Student: The target is an HNH endonuclease signature motif containing protein from Mycoplasmopsis felis, possibly just one domain. Its sequence: MIRKQNLLKLNILNKYFDFIDILECFACNYNISNNLITSHIHRHSDIKKELLNNEITYNDGIRNTTSGDNGFLLCPNHDKEFEKGYIYFDLNEFKFKVNQNYQNSFTHKQWMKLENNLINKFNKKDFPILVNNNFRRNIDKHLKRINKI

The starting design, a 92-residue minibinder: SLEEEAAERIAERFGEDPEDALEVMGDMLSQFSEMMAEEGVEGDEDLEREYMDLQVDIAEKNPALQLDVIDALDEADSVEELLERLREIRDQ

This is the structural model for those sequences.
């Protein structure tokens, strides 16, 4: 019997396996794949609040909890930075970027490390396939939570 | 079928598309069936019914708790552990 993987992780893998190296962090070349974190774009706890408050339909909320449009595979450092909003995903440039709103929260050395540790893994030609309304909505939710928009 | 019965309850409870509800309930049952197969109890209709009734009861009571059901499906090491966790969630 093959043990079942996390549902969100499986759906992220299915979305991205033809487009990027899914054994690495989506934001850099970290390649200890067993240490990759399955990160929600729009947080599990926020979907829970939306369901409780009738802000989304039941079916949409449950689907989005495990949707490949609602997650990235990130190394532990980028997972934390994404959660805190130090990095974000920019739909216009189709890549992860450092959040300039936090530039003054870091020393120059720390800031340069934050910038230099991002490596673009996404190809703009894949934008029409990978970016759908669900993905946009989830990215917008993350950006609003971190006060970027 | 069990997923059709569950889907009718969900669609009625939330006023939503029955075909969407059927897809969601089918996925929920499929995940449980995989766990049953791992333990050699594939096709145990009593277990399938208990599971589906529990998770639908939870969803009808509080749809936000359904995310706890999904977490339990990912985390539980056995069918019995899963059902115990669902009973605890139901009884909150």
């Amino acid at each position: 019997m093959i043990r079942k993987q996390n549902l969100l992780k499986l759906n992220i893998l299915n979305k991205y396996f033809d487009f990027i190296d899914i054994l690495e962090c989506f934001a850099c070349n970290y390649n200890i794949s067993n240490n990759l974190i399955t990160s929600h774009i729009h947080r599990h706890s926020d979907i829970k609040k939306e369901l409780l408050n009738n802000e989304i339909t039941y079916n949409d909320g449950i689907r989005n909890t495990t949707s490949g449009d609602n997650g990235f595979l990130l190394c532990p450092n980028h997972d934390k930075e994404f959660e805190k909003g130090y990095i974000y995903f920019d739909l216009n440039e189709f890549k992860f970027k450092v959040n300039q709103n936090y530039q003054n929260s870091f020393t120059h050395k720390q800031w340069m490390k934050l910038e230099n540790n991002l490596i673009n893994k996404f190809n703009k030609k894949d934008f029409p396939i990978l970016v759908n309304n669900n993905f946009r909505r989830n990215i917008d939710k993350h950006l609003k939570r971190i006060n970027k928009i | 079928s069990l997923e059709e019965e569950a889907a009718e309850r969900i669609a009625e409870r939330f006023g939503e598309d029955p075909e969407d509800a059927l897809e969601v309930m089918g996925d929920m049952l499929s995940q449980f069936s995989e766990m049953m197969a791992e333990e050699g109890v594939e096709g145990d209709e009593d277990l399938e019914r208990e599971y589906m009734d529990l998770q639908v009861d939870i969803a009808e009571k509080n749809p936000a708790l359904q995310l706890d059901v999904i977490d339990a499906l990912d985390e539980a090491d056995s069918v019995e552990e899963l059902l115990e966790r669902l009973r605890e969630i139901r009884d909150q």

How does it sit?

Tutor: Mainly with its second and fourth helices against a largely helical site. The binder's Ile10, Phe14, Ala59 and Pro63 surround target Tyr58, while its acidic residues pair with target Arg3, Lys48 and Arg63. All structures and outcomes here are computed, with no experiment to confirm them. Each step mutates the parent, the best design so far, and is compared with it.

Student: What does alanine in place of Met52, in binder helix 3, do?

Tutor: It ranks far lower. Met52 has no steady target contact, yet the mutant has no reliable placement. The methionine may support the binder's own fold.

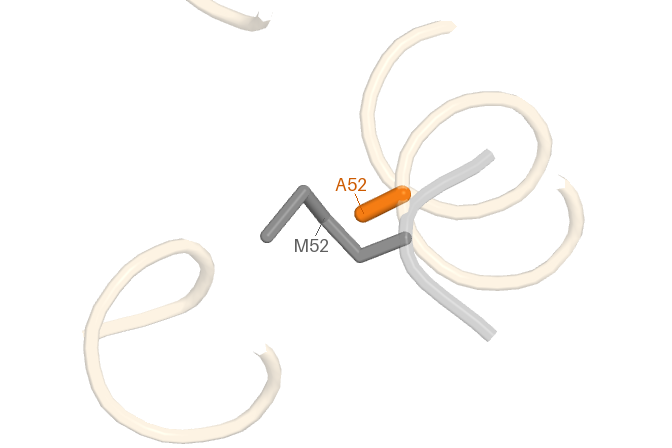
Alanine in place of Met52, with no target residue near enough to draw; close-ups show old side chains gray, new ones orange and target residues blue. Dashes in these pictures mark polar contacts in a single prediction; a bond that most other predictions lack is treated as absent in the text.

Student: And valine in place of Ala21, in helix 2?

Tutor: A large predicted loss. Ala21 only grazes target Asn59, and with valine the complex becomes uncertain. A branched, nonpolar side chain may fit poorly there.

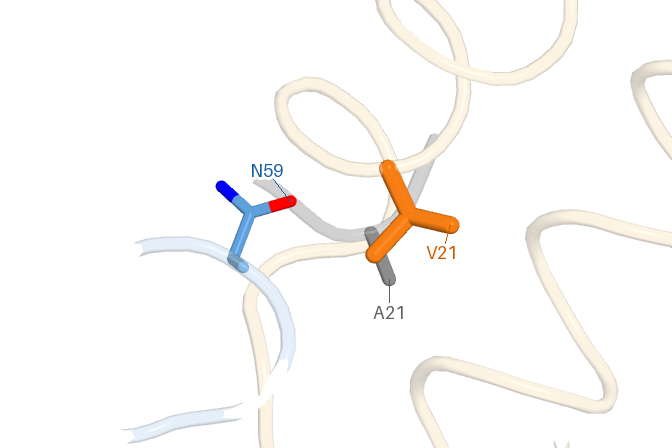
Valine in place of Ala21, with target Asn59.

Student: Alanine in place of Leu73, in helix 4?

Tutor: That comes out far behind in the prediction, with no dependable arrangement. Leu73's faint contact with target Lys4 hardly explains this; perhaps it braces its helix.

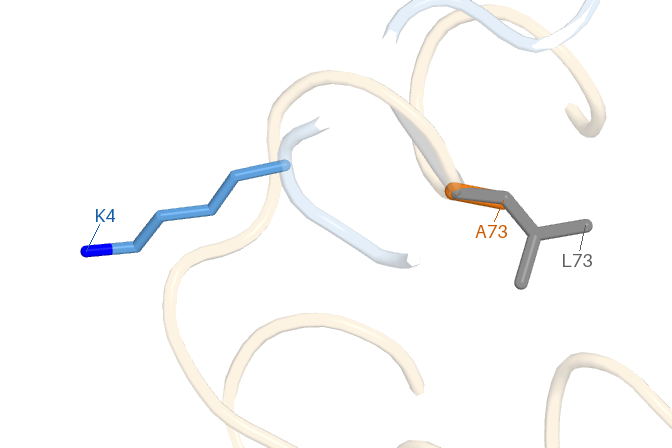
Alanine in place of Leu73, with target Lys4.

Student: What about asparagine in place of Asp71?

Tutor: It ranks far lower. Asp71 hydrogen-bonds to target His44, and the mutant cannot be placed confidently. Asparagine is similar in size but neutral, suggesting that the carboxylate matters.

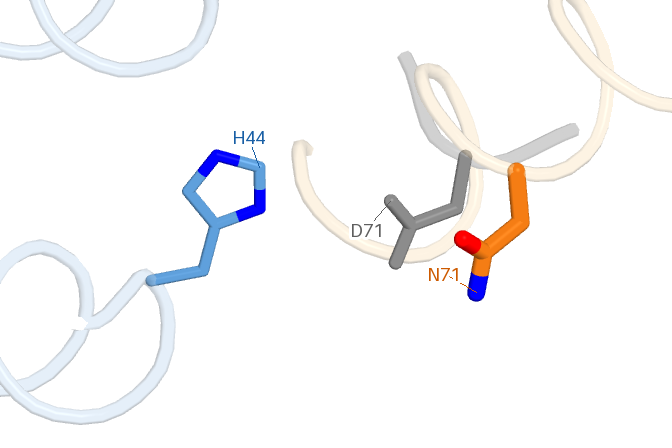
Asparagine in place of Asp71, with target His44.

Student: Serine in place of Ile70?

Tutor: The predicted loss is large, and the binder's position is unclear. Ile70 rests against target Thr65, and serine is probably too short to cover that surface.

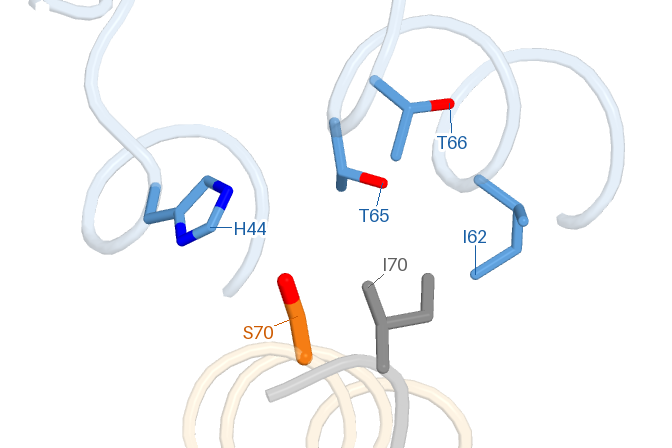
Serine in place of Ile70, with target His44, Ile62, Thr65 and Thr66.

Student: How about glutamate in place of Met25, with arginine in place of Ile70?

Tutor: The pair ranks about level, so the parent stays. Like methionine, Glu25 just brushes target Tyr58. Arg70 hydrogen-bonds to target Thr65 and lies against Thr66, while binder Leu67 gains a backbone hydrogen bond to target His44 but leaves Ile47. Position 70 may need reach more than hydrophobicity.

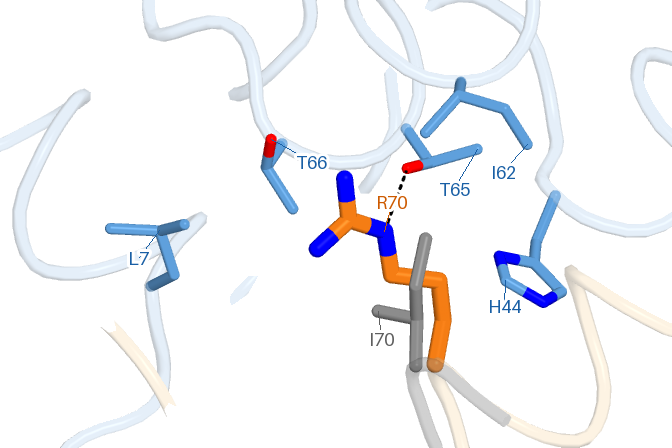
Arginine in place of Ile70, with target residues including Thr65 and Thr66.

Student: Isoleucine in place of Met35, in helix 2?

Tutor: It ranks higher and becomes the parent. Neither residue steadily touches the target, so contacts do not explain it; the binder's internal packing might.

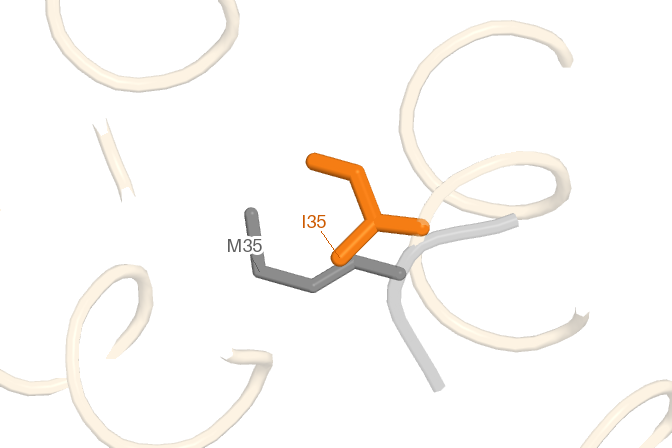
Isoleucine in place of Met35, with no target residue near enough to draw.

Student: Serine in place of Glu16, in a loop, plus valine in place of Leu82, in helix 5?

Tutor: Together they come out far behind in the prediction, without a trustworthy complex. Glu16 lies against target Thr57 and Tyr58, hydrogen-bonding to Asn59 and the nearby backbone, which serine probably cannot reach. Leu82 has no steady target contact but could support the fold, so either may be responsible.

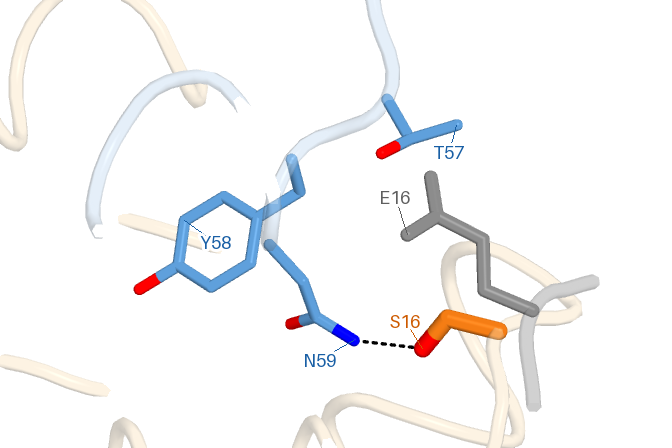
Serine in place of Glu16, with target Thr57, Tyr58 and Asn59.

Student: What of serine in place of Gln66, in helix 4?

Tutor: A predicted gain, and it is carried forward. Serine keeps glutamine's hydrogen bond and packing with target Tyr58, while giving up target Ile62. A small, neutral side chain may make that bond with less crowding.

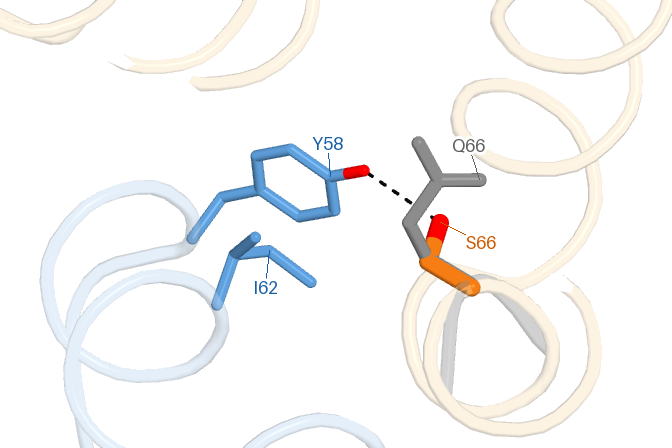
Serine in place of Gln66, with target Tyr58 and Ile62.

Student: Serine in place of Ala21, with phenylalanine in place of Met28?

Tutor: This comes out ahead in the prediction, and both join the parent. Ser21 turns a glancing contact with target Asn59 into a hydrogen bond, and binder Asp20 gains one there too. Phe28 settles against hydrophobic target Ile62, where methionine had no steady contact. This step cannot divide the credit.

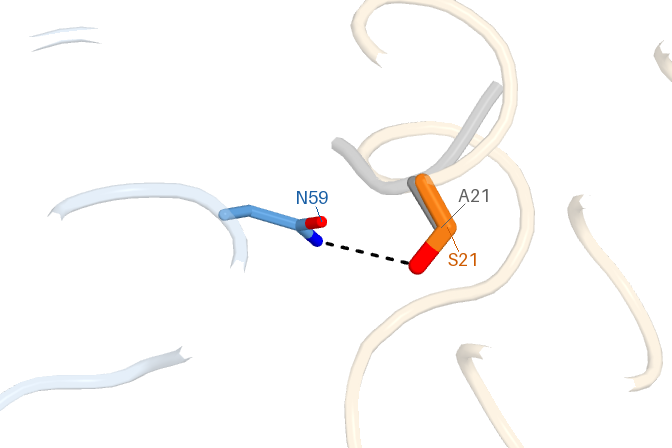
Serine in place of Ala21, with target Asn59.

Student: Glutamate in place of Ser21, and asparagine in place of Asp68?

Tutor: They rank far lower. Glu21 touches target Asn59 without serine's hydrogen bond, and binder Glu16 loses its bonds to that residue, perhaps displaced by the added bulk and charge. Meanwhile, Asp68's salt bridge with target Lys48 becomes an ordinary hydrogen bond. Either could hurt.

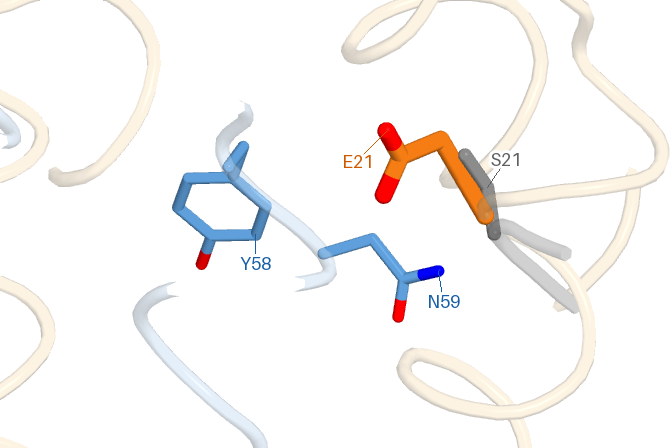
Glutamate in place of Ser21, with target Tyr58 and Asn59.

Student: Valine in place of Phe28?

Tutor: A predicted loss. Valine lacks the ring's contact with target Ile62, and binder Val24 loses its packing against target Arg63. As a lone mutation, it suggests that phenylalanine contributes in its own right, probably through reach.

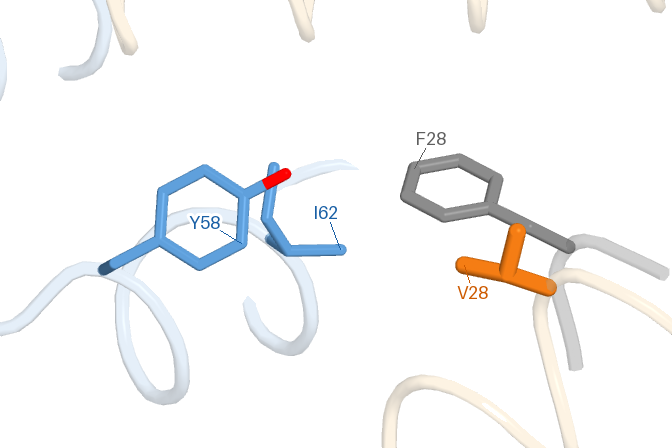
Valine in place of Phe28, with target Tyr58 and Ile62.

Student: Proline in place of Ser66, alongside methionine in place of Leu67?

Tutor: The pair falls far behind in the prediction. Proline still touches target Tyr58 but loses the hydrogen bond, and may distort helix 4. Met67 keeps leucine's contacts with target His44, Ile47, Lys48 and Thr65 and adds Leu51. Proline is the likelier cause, though neither is isolated.

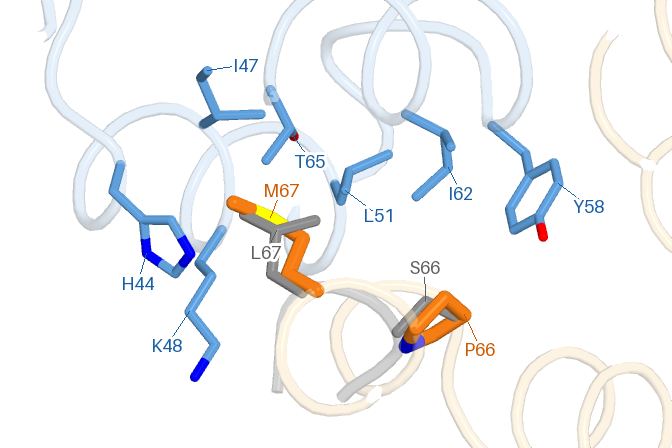
Proline in place of Ser66 and methionine in place of Leu67, with target residues including His44, Leu51 and Tyr58.

Student: Glycine in place of Glu23, with leucine in place of Ser66?

Tutor: A large predicted loss, leaving the complex unresolved. Glycine removes a salt bridge with target Arg63 and tends to loosen helices. Leucine is bulkier than serine and has no hydroxyl for target Tyr58. Both may contribute.

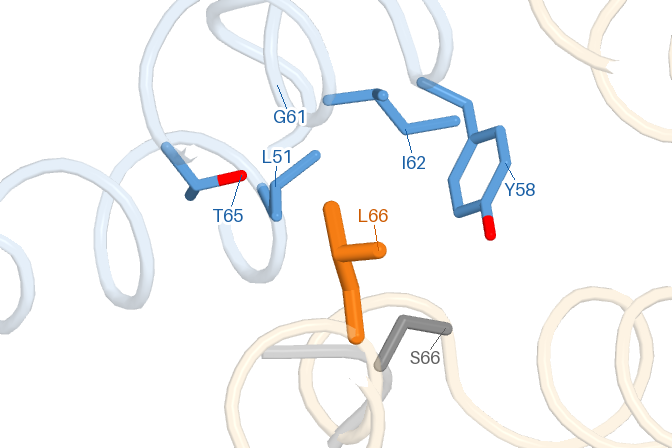
Leucine in place of Ser66, with target residues including Tyr58 and Ile62.

Student: Glutamine in place of Phe28, and aspartate in place of Asn62, in a binder loop?

Tutor: That ranks far lower. Polar Gln28 scarcely reaches target Ile62, while Asp62, like asparagine, only skims target Leu52. Binder Leu67 also loses target Thr65. Losing the ring plausibly matters, but so might the new charge.

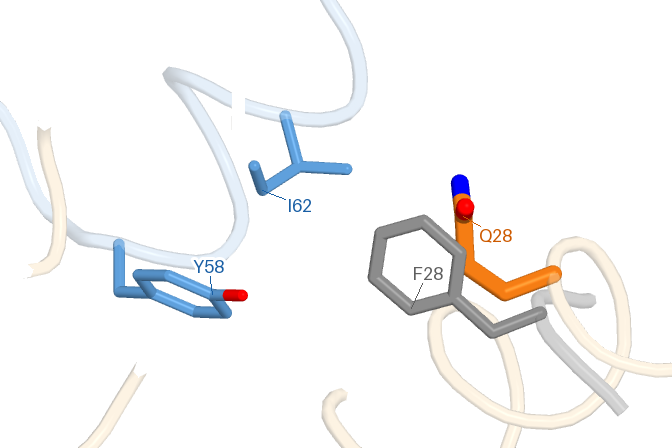
Glutamine in place of Phe28, with target Tyr58 and Ile62.

Student: Aspartate in place of Ser66?

Tutor: It comes out behind in the prediction. The hydrogen bond and packing with target Tyr58 persist, but binder Pro63 loses target Leu51. The bond alone seems insufficient; a charge may be costly in this partly nonpolar spot.

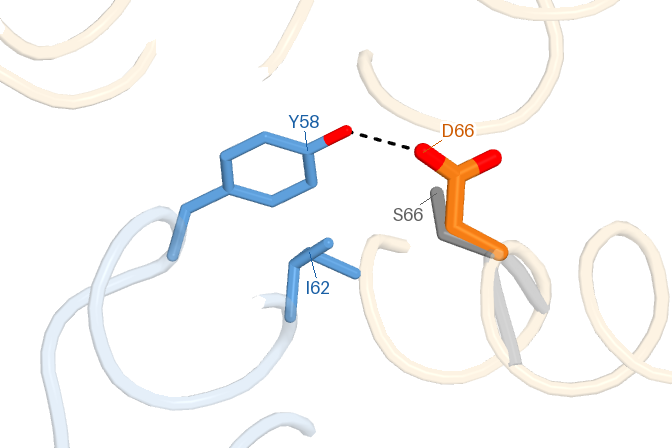
Aspartate in place of Ser66, with target Tyr58 and Ile62.

Student: Tyrosine in place of Asp20, with isoleucine in place of Phe28?

Tutor: The predicted loss is large. Tyr20 replaces a like-charge encounter with target Asp60 with a hydrogen bond, but gives up the salt bridge with target Arg63 and the hydrogen bond to Asn59. Ile28 makes only faint contact with target Ile62. Either sacrifice could explain it.

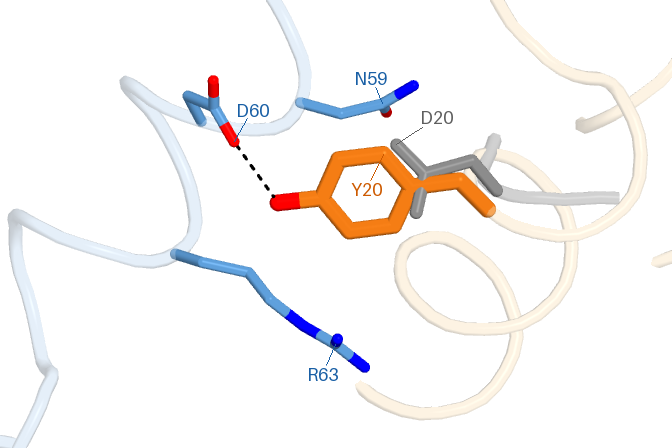
Tyrosine in place of Asp20, with target Asn59, Asp60 and Arg63.

Student: Which design is best overall?

Tutor: The one carrying Ser21, Phe28, Ile35 and Ser66. It ranks far higher than the start, with a confidently predicted interface. Its sequence: SLEEEAAERIAERFGEDPEDSLEVMGDFLSQFSEIMAEEGVEGDEDLEREYMDLQVDIAEKNPALSLDVIDALDEADSVEELLERLREIRDQ

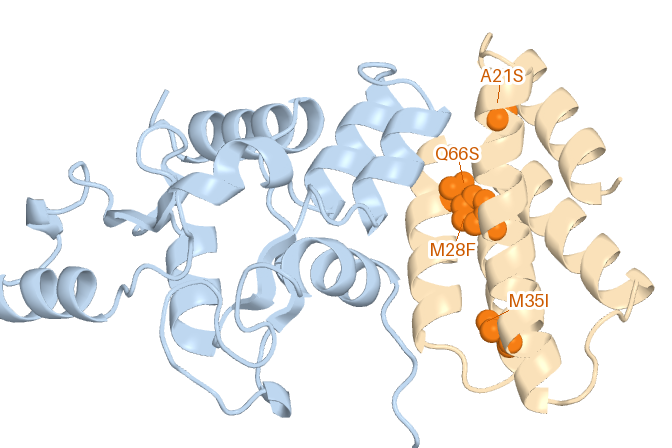
The final complex, target pale blue and binder pale orange, with side chains that differ from the start as orange spheres.

Student: So what does this target want from a binder?

Tutor: The predictions favor nonpolar cover around target Tyr58, with small, neutral Ser66 hydrogen-bonding to it. They favor Phe28 against target Ile62 and a sizeable residue at binder position 70 against target Thr65, while binder Leu67 spans target His44, Ile47 and Lys48.

On the polar side, they favor Asp71 at target His44. The best design also meets target Asn59 with Glu16, Asp20 and Ser21, target Arg63 with Asp20 and Glu23, and target Lys48 with Asp68, though those residues change only in paired mutations.

Away from close contact, the predictions favor Ile35 and keeping Met52 and Leu73. They disfavor valine at binder positions 21 and 28, serine at 70, aspartate at 66 and asparagine at 71.